# Fitting a minibinder to a PilZ domain-containing protein

How can a small helical protein cover an oily surface while accommodating the charges around its rim? That is the problem this site on a PilZ domain-containing protein, from a Gammaproteobacteria bacterium, poses for a 65-residue minibinder. Every structure and binding effect described here is computed, not measured.

Target sequence: MIERRLSPRYPLDWPLDVRAPTGLAFDAQLTDISATGIGFLTSHTAVQGLAQGGGLLTPGDRVSVEWRVRTGDVLAESLEMECRVRHVRRIARDRFHVGALFIDPDAEQGPLIERLLARADNM

Starting binder: PSIEDLSIEELEEIAEEIAREAGVSPERMRRFLRALIKEGGNPEAILILLILFARQQARRRRRQQ

Predicted structure:
Amino acid sequence: MIERRLSPRYPLDWPLDVRAPTGLAFDAQLTDISATGIGFLTSHTAVQGLAQGGGLLTPGDRVSVEWRVRTGDVLAESLEMECRVRHVRRIARDRFHVGALFIDPDAEQGPLIERLLARADNM
Amino acid sequence: PSIEDLSIEELEEIAEEIAREAGVSPERMRRFLRALIKEGGNPEAILILLILFARQQARRRRRQQ
């Protein structure tokens, strides 16, 4: 009987700091991640109040995304991801969904994951 | 074997292996993994985040030199 699977995809709801190269910064919430990129939500207040360089995010914009992880030991870790905006979609009056692709030259996460799984099966 | 079928124990072993390959602290990787599991991420998200975290630490070490 195999009832303990970690297979279901969970939405993520983690706070992000998003920064453009121009110094523009705003808050967002990470909603999903894949081998190729991320999806996040941001509010009109964060985007409108912090938008510089001509308005809201558009496809092709480069962003740096930072996520802080709380470990409960007060040890704070952070993860920075360089991305290029792929899609910006308004989903409500005050809410935008942004899809972004990793720019990282190590875009081989899929093959690396496959290799690591093969090694884990060597038990 | 699908990524979706990984157990927590298998994820711990993978995290240690990622740390060794990237030359970063296995202890730090284990703590990061525990935080991801506590937050309820799926195995695919967890693996992706582990890899990204390890590569970031490796990049930061290179830049500090």
């Amino acid at each position: 009987m195999i009832e303990r699977r970690l297979s279901p995809r969970y939405p993520l709801d983690w706070p992000l700091d998003v920064r453009a190269p121009t110094g523009l910064a705003f808050d967002a919430q990470l909603t999903d991640i894949s081998a190729t990129g991320i999806g996040f939500l941001t509010s009109h207040t964060a985007v409108q109040g912090l938008a510089q360089g001509g308005g809201l995010l558009t496809p092709g914009d480069r962003v740096s995304v930072e996520w802080r992880v709380r470990t409960g030991d007060v040890l704070a870790e952070s993860l920075e991801m360089e991305c290029r905006v792929r899609h910006v979609r308004r989903i409500a009056r005050d809410r935008f969904h942004v899809g972004a692709l990793f720019i990282d030259p190590d875009a081989e996460q899929g093959p690396l994951i496959e290799r690591l799984l093969a090694r884990a099966d060597n038990m | 074997p699908s990524i979706e079928d990984l157990s927590i124990e298998e994820l711990e072993e993978i995290a240690e292996e990622i740390a060794r390959e990237a030359g970063v602290s296995p202890e730090r990787m284990r703590r990061f993994l525990r935080a991801l599991i506590k937050e309820g991420g799926n195995p695919e998200a967890i693996l992706i985040l582990l890899i990204l975290f390890a590569r970031q630490q490796a990049r930061r070490r290179r830049r500090q030199q």

Each trial alters the current lead, initially the starting binder. Mutated residues belong to the binder, and the partners they contact belong to the target.

1. What follows from Glu21→Asn, Glu44→Ile and Phe53→Ala, when Glu21 forms a salt bridge with Arg119, Glu44 has no regular partner and Phe53 rests against Glu77? Predicted binding is much weaker, and no reliable binding arrangement emerges. Losing the charge pair, the aromatic ring or both may be responsible.

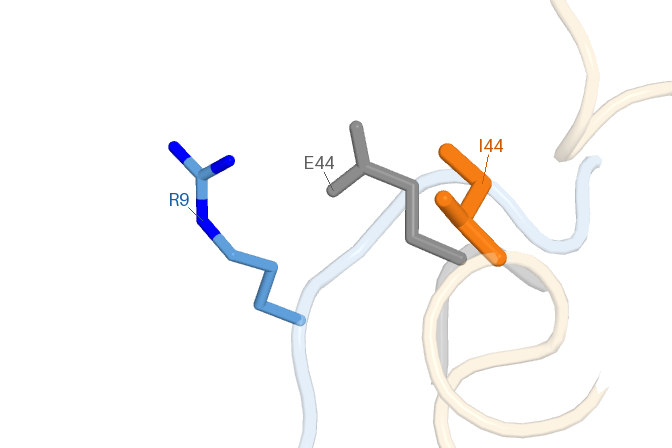
Glu44→Ile near target Arg9, overlaid on the earlier pose, with the old side chain gray, the new one orange and the target blue. In every panel, a dashed line is a polar contact in that particular model; a bond that most other predictions lack is treated as absent in the text.

2. Glu17 pairs with Arg119, and Leu49 nestles among Trp14, Ile33 and Trp67, so what do Glu17→Asn and Leu49→Asn do? Predicted affinity decreases sharply, leaving the binder's placement uncertain. An amide probably suits that hydrophobic patch poorly, though the missing salt bridge could also matter.

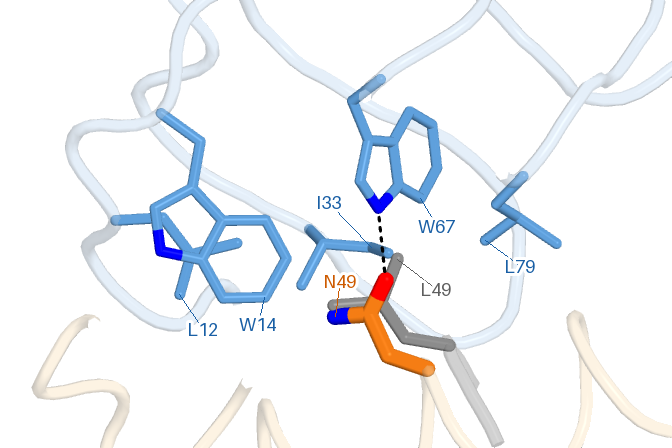
Leu49→Asn among target Trp14, Ile33 and Trp67.

3. What about Glu39→Gln, where the second helix meets Trp14, with Gly41→Ala, where a loop grazes Leu12? Predicted binding is about the same, and neither is kept. Both new residues touch Trp14, and Gln39 hydrogen-bonds to the Arg70 backbone, without evident benefit.

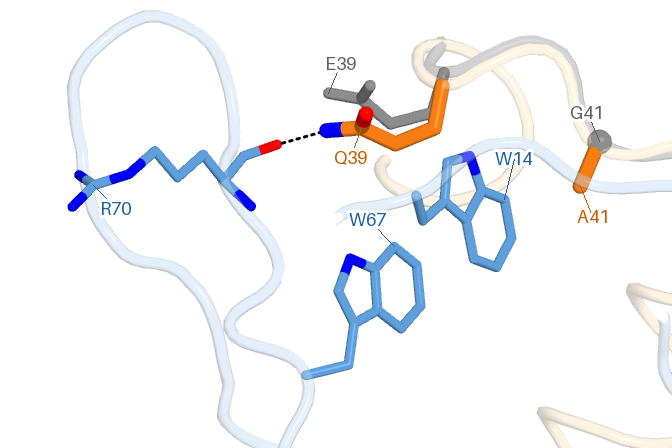
Glu39→Gln and Gly41→Ala near target Trp14, Trp67 and Arg70, with the old binder overlaid on the new pose.

4. How do Glu4→Tyr and Ala45→Arg fare, given that Glu4 lacks a lasting contact and Ala45 only brushes Ile33? The variant underperforms in silico. Tyr4 finds no partner, Arg45 lies against Leu12 and Ile33, and binder Arg55 loses its bridge to Asp104. Placing a charge against nonpolar side chains may be costly.

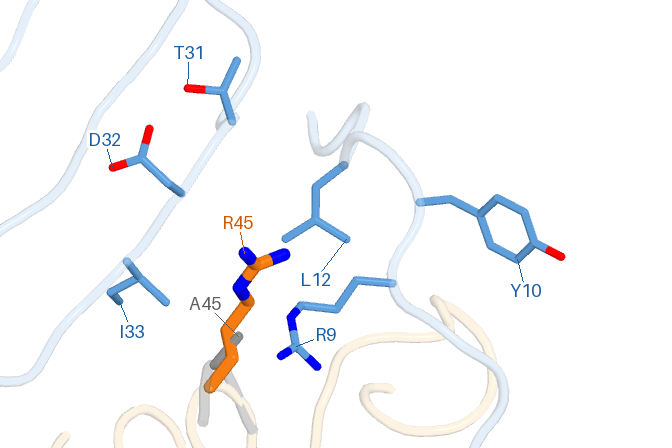
Ala45→Arg beside target Tyr10, Leu12 and Ile33.

5. What if Glu39→Gln and Gly41→Ala return with Leu49→Gln, replacing the leucine that meets Trp14, Ile33 and Trp67? Predicted binding is far weaker, with no dependable model of the complex. The first two mutations were neutral together, which implicates Gln49, probably because its amide would shed water without gaining hydrogen bonds.

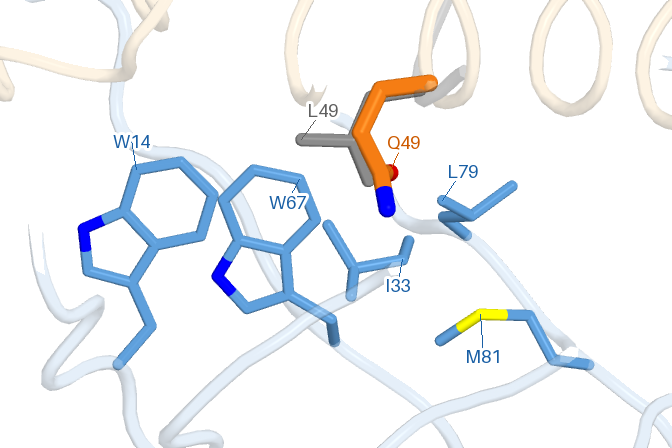
Leu49→Gln, overlaid on the earlier pose, near target Trp14, Ile33 and Trp67.

6. Glu13 skims Met123, Leu47 skims Leu117, and Ile48 covers Ile33, Ser34 and Ala35; what comes of Glu13→Leu, Leu47→His and Ile48→Val? Predicted affinity decreases. Leu13 has no stable partner, His47 makes only glancing contacts, and Val48 trades Ala35 for Tyr10 and Leu117. Binder Glu21 also loses its bridge to Arg119. Reduced hydrophobic bulk on the third helix may contribute.

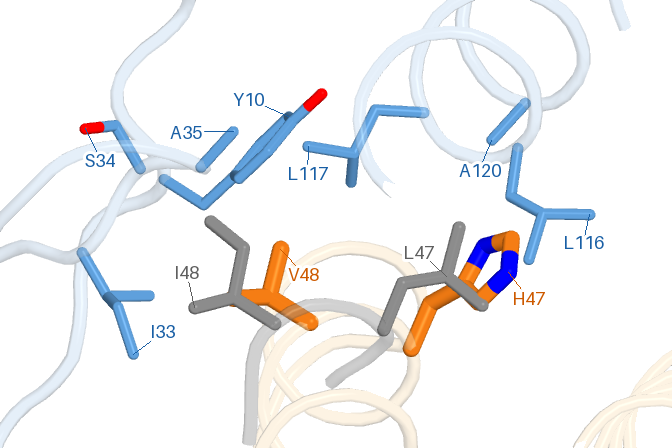
Ile48→Val and Leu47→His near target Tyr10, Ile33 and Leu117.

7. Do Pro1→Val and Leu36→Ile matter, with Pro1 just reaching Asp121 and Leu36 touching Trp14 and Trp67? Predicted affinity is essentially unchanged, so the current lead stays. Val1 grazes Ala120 and Asp121, Ile36 retains only Trp67, and binder Arg55 releases Asp104 and Gln109, suggesting some tolerance in these contacts.

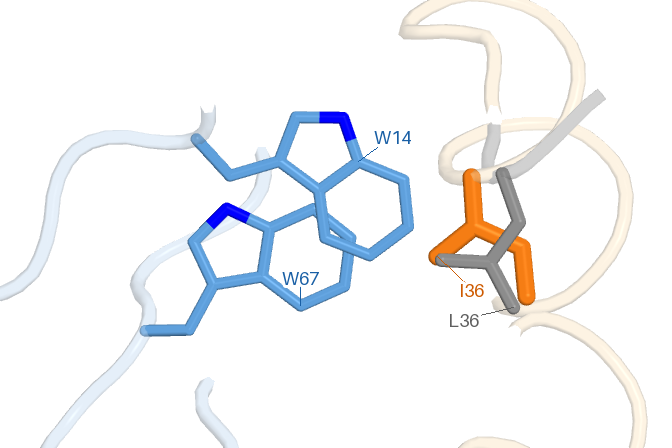
Leu36→Ile beside target Trp14 and Trp67.

8. What happens when Glu39→Gln, beside Trp14, accompanies Ile51→Val, which shortens a third-helix residue lying on Ile113 and Leu116? Predicted binding is much stronger, and this becomes the current lead. Gln39 adds Trp67, while Val51 sits on Leu112 and Ile113. Binder Ile48 gains Ile113 and binder Leu52 gains Gln109, although the Glu21 bridge to target Arg119 disappears. The smaller valine may let the helix settle better, but it is not tested alone.

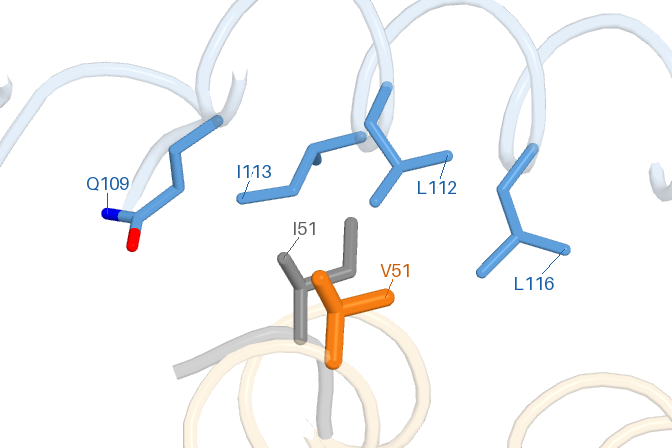
Ile51→Val among target Leu112, Ile113 and Leu116.

9. Ser2 brushes Asp121, Ile14 touches Met123, and Glu44 now lies against Tyr10 and Leu117, so how do Ser2→Arg, Ile14→Phe and Glu44→Ala fare? The variant outperforms the current lead in silico and replaces it. Arg2 remains peripheral, Phe14 reaches from the first helix onto Leu116 and Ala120, and Ala44 shares Tyr10 with binder Asn42. Both aromatic packing and removing an acid from nonpolar surroundings plausibly help.

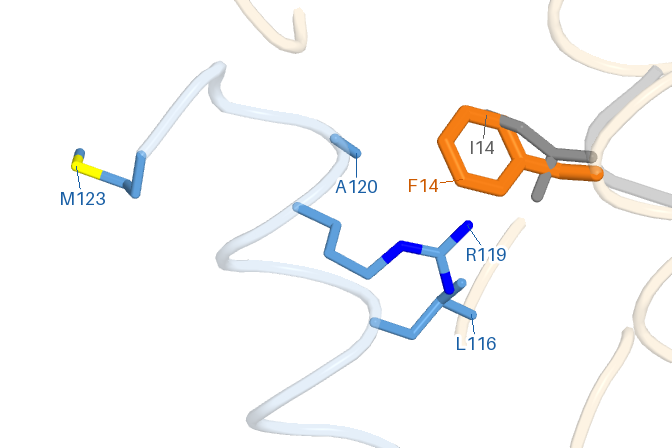
Ile14→Phe near target Leu116, Ala120 and Met123.

10. What do Phe14→Asp, Arg31→Lys and Leu49→Met do, when Phe14 covers Leu116 and Ala120, Arg31 touches Thr71 and pairs with Glu77, and Leu49 meets Trp14 and Ile33? Predicted affinity decreases steeply. Asp14 swaps its packing for a bridge to Arg119, Lys31 disengages, and Met49 adds Trp67 and Leu79. The gains apparently cannot repay the lost ring and arginine contacts.

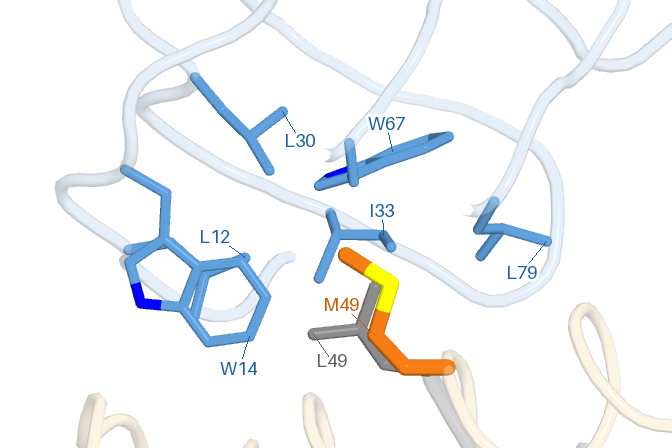
Leu49→Met among target Trp14, Ile33, Trp67 and Leu79.

11. Ala45 rests on Leu12, and Leu52 fits among Leu79, Met81, Phe102 and Gln109; what follows Ala45→Glu and Leu52→Trp? Predicted binding is weaker. The binder shifts, with Glu45 meeting Trp14 and hydrogen-bonding to the Arg70 backbone. Trp52 leaves Phe102, reaches Leu112, Ile113 and Leu116, and hydrogen-bonds to Gln109. The bulk or the new charge may displace the second helix, where binder Ala35 and Leu36 lose contacts.

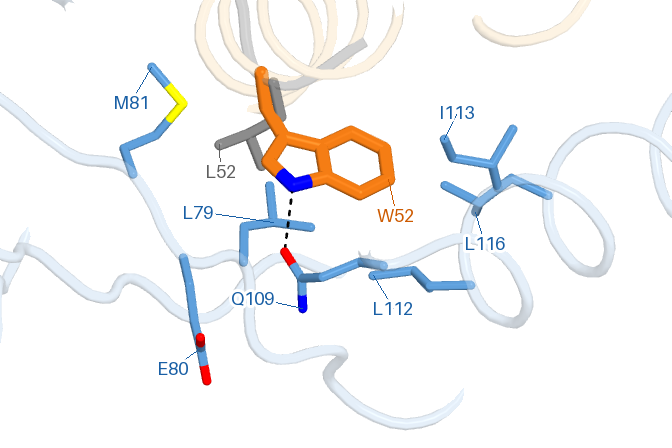
Leu52→Trp near target Leu79, Met81 and Gln109, with the old binder overlaid on the new pose.

12. What about Leu52→Phe in that same pocket, together with Leu47→Ala at a contact with Leu117? This design underperforms badly in silico. Phe52 exchanges Gln109 for Ile113, and Ala47 scarcely reaches Leu117. Despite gains elsewhere, binder Ile3, Ile18 and Ile48 lose contacts. Crowding one spot while hollowing out another is a plausible cause.

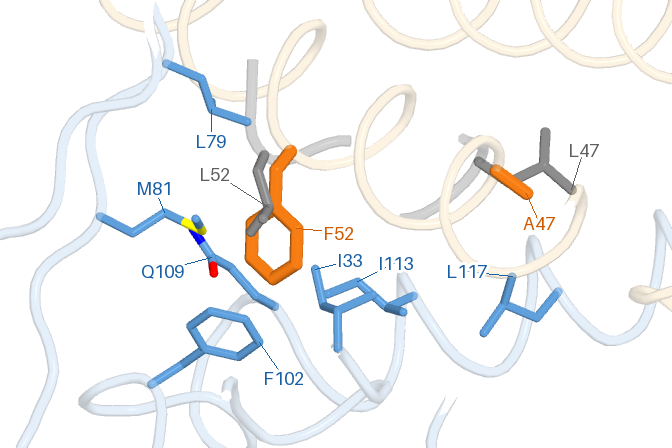
Leu52→Phe and Leu47→Ala near target Met81, Phe102 and Leu117.

13. Gly41 lightly touches Leu12 and Trp14, and Ala45 sits on Leu12, so what comes of Gly41→Ala and Ala45→Pro? Predicted affinity increases, and both join the current lead. Ala41 lies against Trp14 and Pro45 against Tyr10, Leu12 and Ile33, although binder Ala35 and Asn42 lose contacts. Proline is often tolerated near a helix's start, and the pair probably adds nonpolar coverage while stiffening the turn.

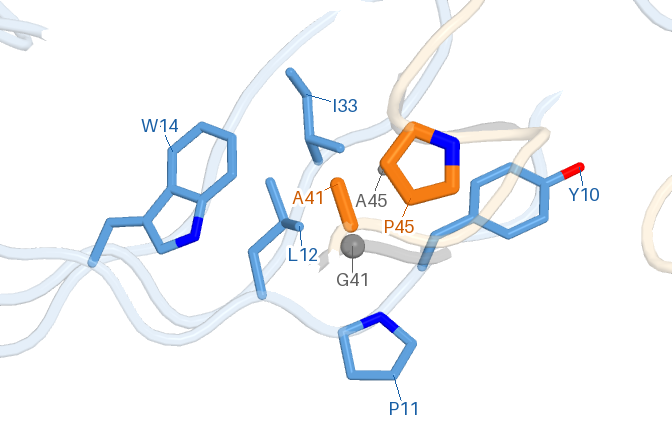
Ala45→Pro and Gly41→Ala beside target Tyr10, Leu12, Trp14 and Ile33.

14. Ile3 contacts Leu117, Ala120 and Asp121, Phe53 covers Glu77 and Leu79, and Arg55 pairs with Asp106 and hydrogen-bonds to Gln109. How do Ile3→Leu, Phe53→Gln and Arg55→Thr fare? Predicted binding is much weaker. Leu3 adds Tyr10 but loses a backbone hydrogen bond to Asp121, Gln53 hydrogen-bonds to Glu77, and Thr55 keeps the Gln109 bond without the salt bridge. These polar contacts seem poor substitutes for aromatic packing and charge pairing.

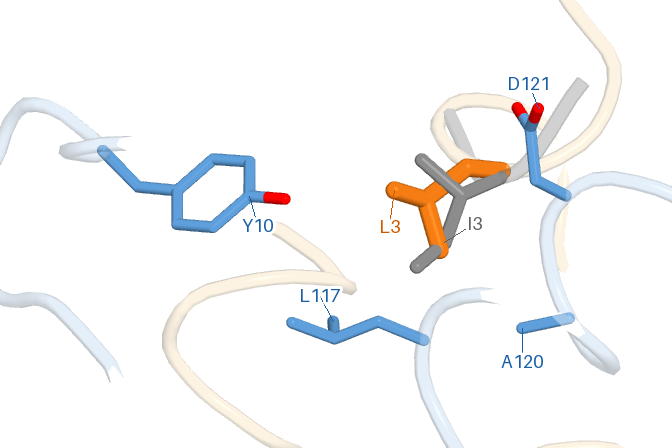
Ile3→Leu near target Tyr10, Leu117, Ala120 and Asp121.

15. What if Ile3→Asn, at that same Leu117 patch, accompanies Leu52→Phe in the pocket by Leu79 and Met81? A large decrease in predicted affinity follows. Asn3 keeps the backbone bond but loses Leu117, Phe52 trades Leu79 for Ile113, and binder Arg31 separates from Glu77. Phenylalanine again looks too bulky here, though neither trial isolates it.

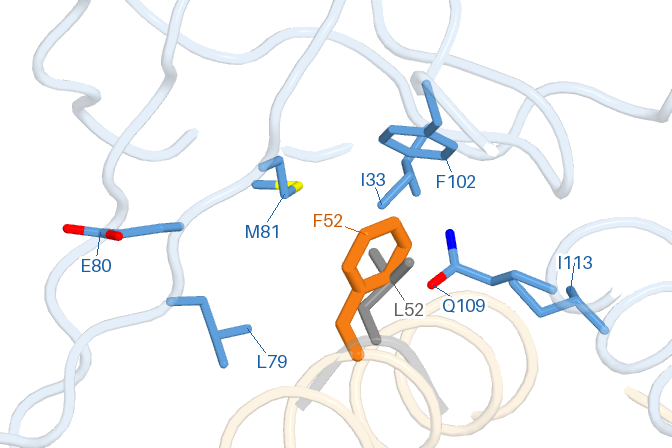
Leu52→Phe among target Leu79, Met81, Phe102 and Ile113.

16. Arg2 grazes Asp121, Val51 sits on Leu112 and Ile113, and Arg55 engages Asp106 and Gln109; what do Arg2→Phe, Val51→Lys and Arg55→Lys bring? The variant greatly underperforms in silico and cannot be placed reliably. Burying the charge of Lys51 is the likeliest problem, although the other mutations may contribute.

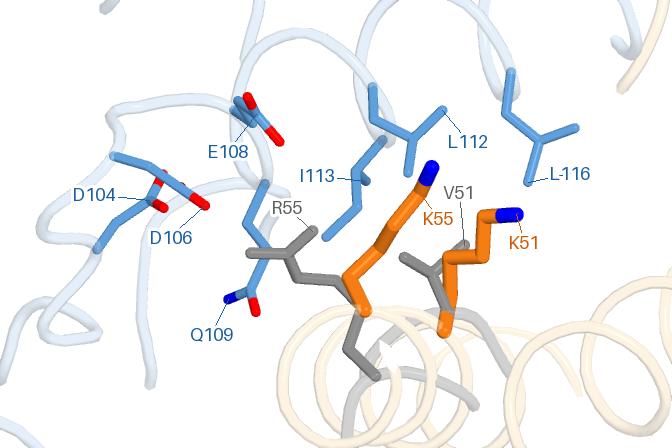
Arg55→Lys and Val51→Lys, overlaid on the earlier pose, near target Asp106, Gln109, Leu112 and Ile113.

17. How do Pro45→Leu and Leu49→Phe fare, with Pro45 on Tyr10, Leu12 and Ile33, and Leu49 on Trp14 and Ile33? Predicted binding holds roughly level, and the current lead stays. Leu45 meets Trp14, Leu30 and Ile33, while Phe49 adds Trp67, Leu79 and Met81. Packing lost elsewhere on target Tyr10 and Leu117 may offset these gains.

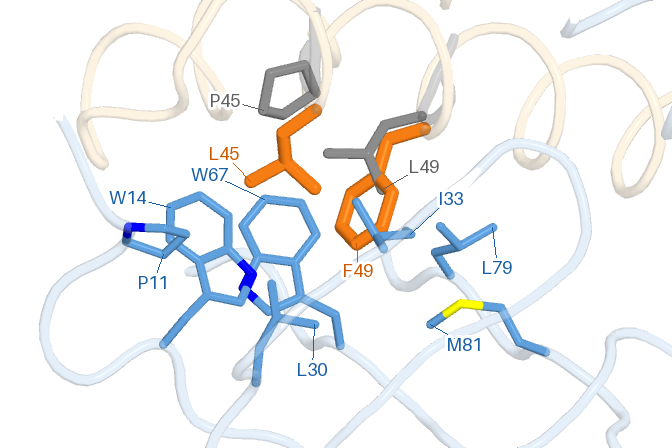
Leu49→Phe and Pro45→Leu near target Trp14, Leu30, Ile33 and Trp67.

The best design overall comes from trial 13, with far stronger predicted binding than the start. It carries Ser2→Arg, Ile14→Phe, Glu39→Gln, Gly41→Ala, Glu44→Ala, Ala45→Pro and Ile51→Val.

Final binder: PRIEDLSIEELEEFAEEIAREAGVSPERMRRFLRALIKQGANPAPILILLVLFARQQARRRRRQQ

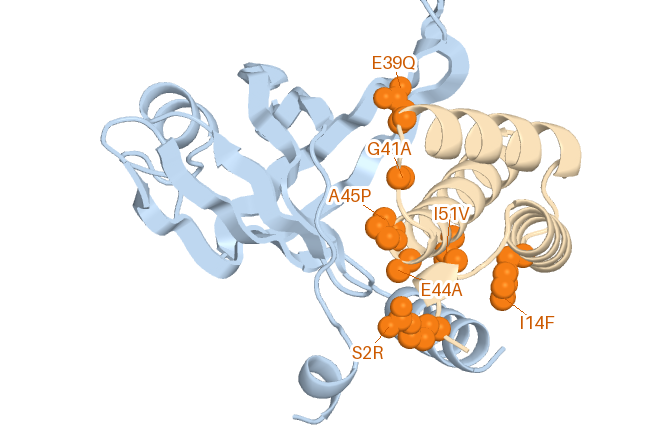
The final complex, with the target pale blue, the binder pale orange and side chains that differ from the start as orange spheres.

What does this target want from a binder? The predictions favor a closely fitted nonpolar face on the third helix: Ile48 against target Ile33 and Ile113, a hydrophobic residue at 49 against Trp14, compact Val51 against Leu112 and Ile113, and Leu52 in the pocket by Met81. Binder Leu47 and Phe53 extend that face, while small nonpolar residues at 41, 44 and 45 cover target Tyr10, Leu12 and Trp14. Binder Ile3 and Phe14 hold the target's last helix, and binder Phe32 and Leu36 cover Trp67.

At the rim, the model pairs binder Glu17 with target Arg119, binder Arg28 and Arg31 with target Glu77, and binder Arg55 with target Asp106. The predictions most clearly disfavor a polar amide at binder position 49. With less certainty, because the mutations come in groups, they also disfavor charges at 14, 45 and 51, aromatic bulk at 52, and loss of the ring at 53.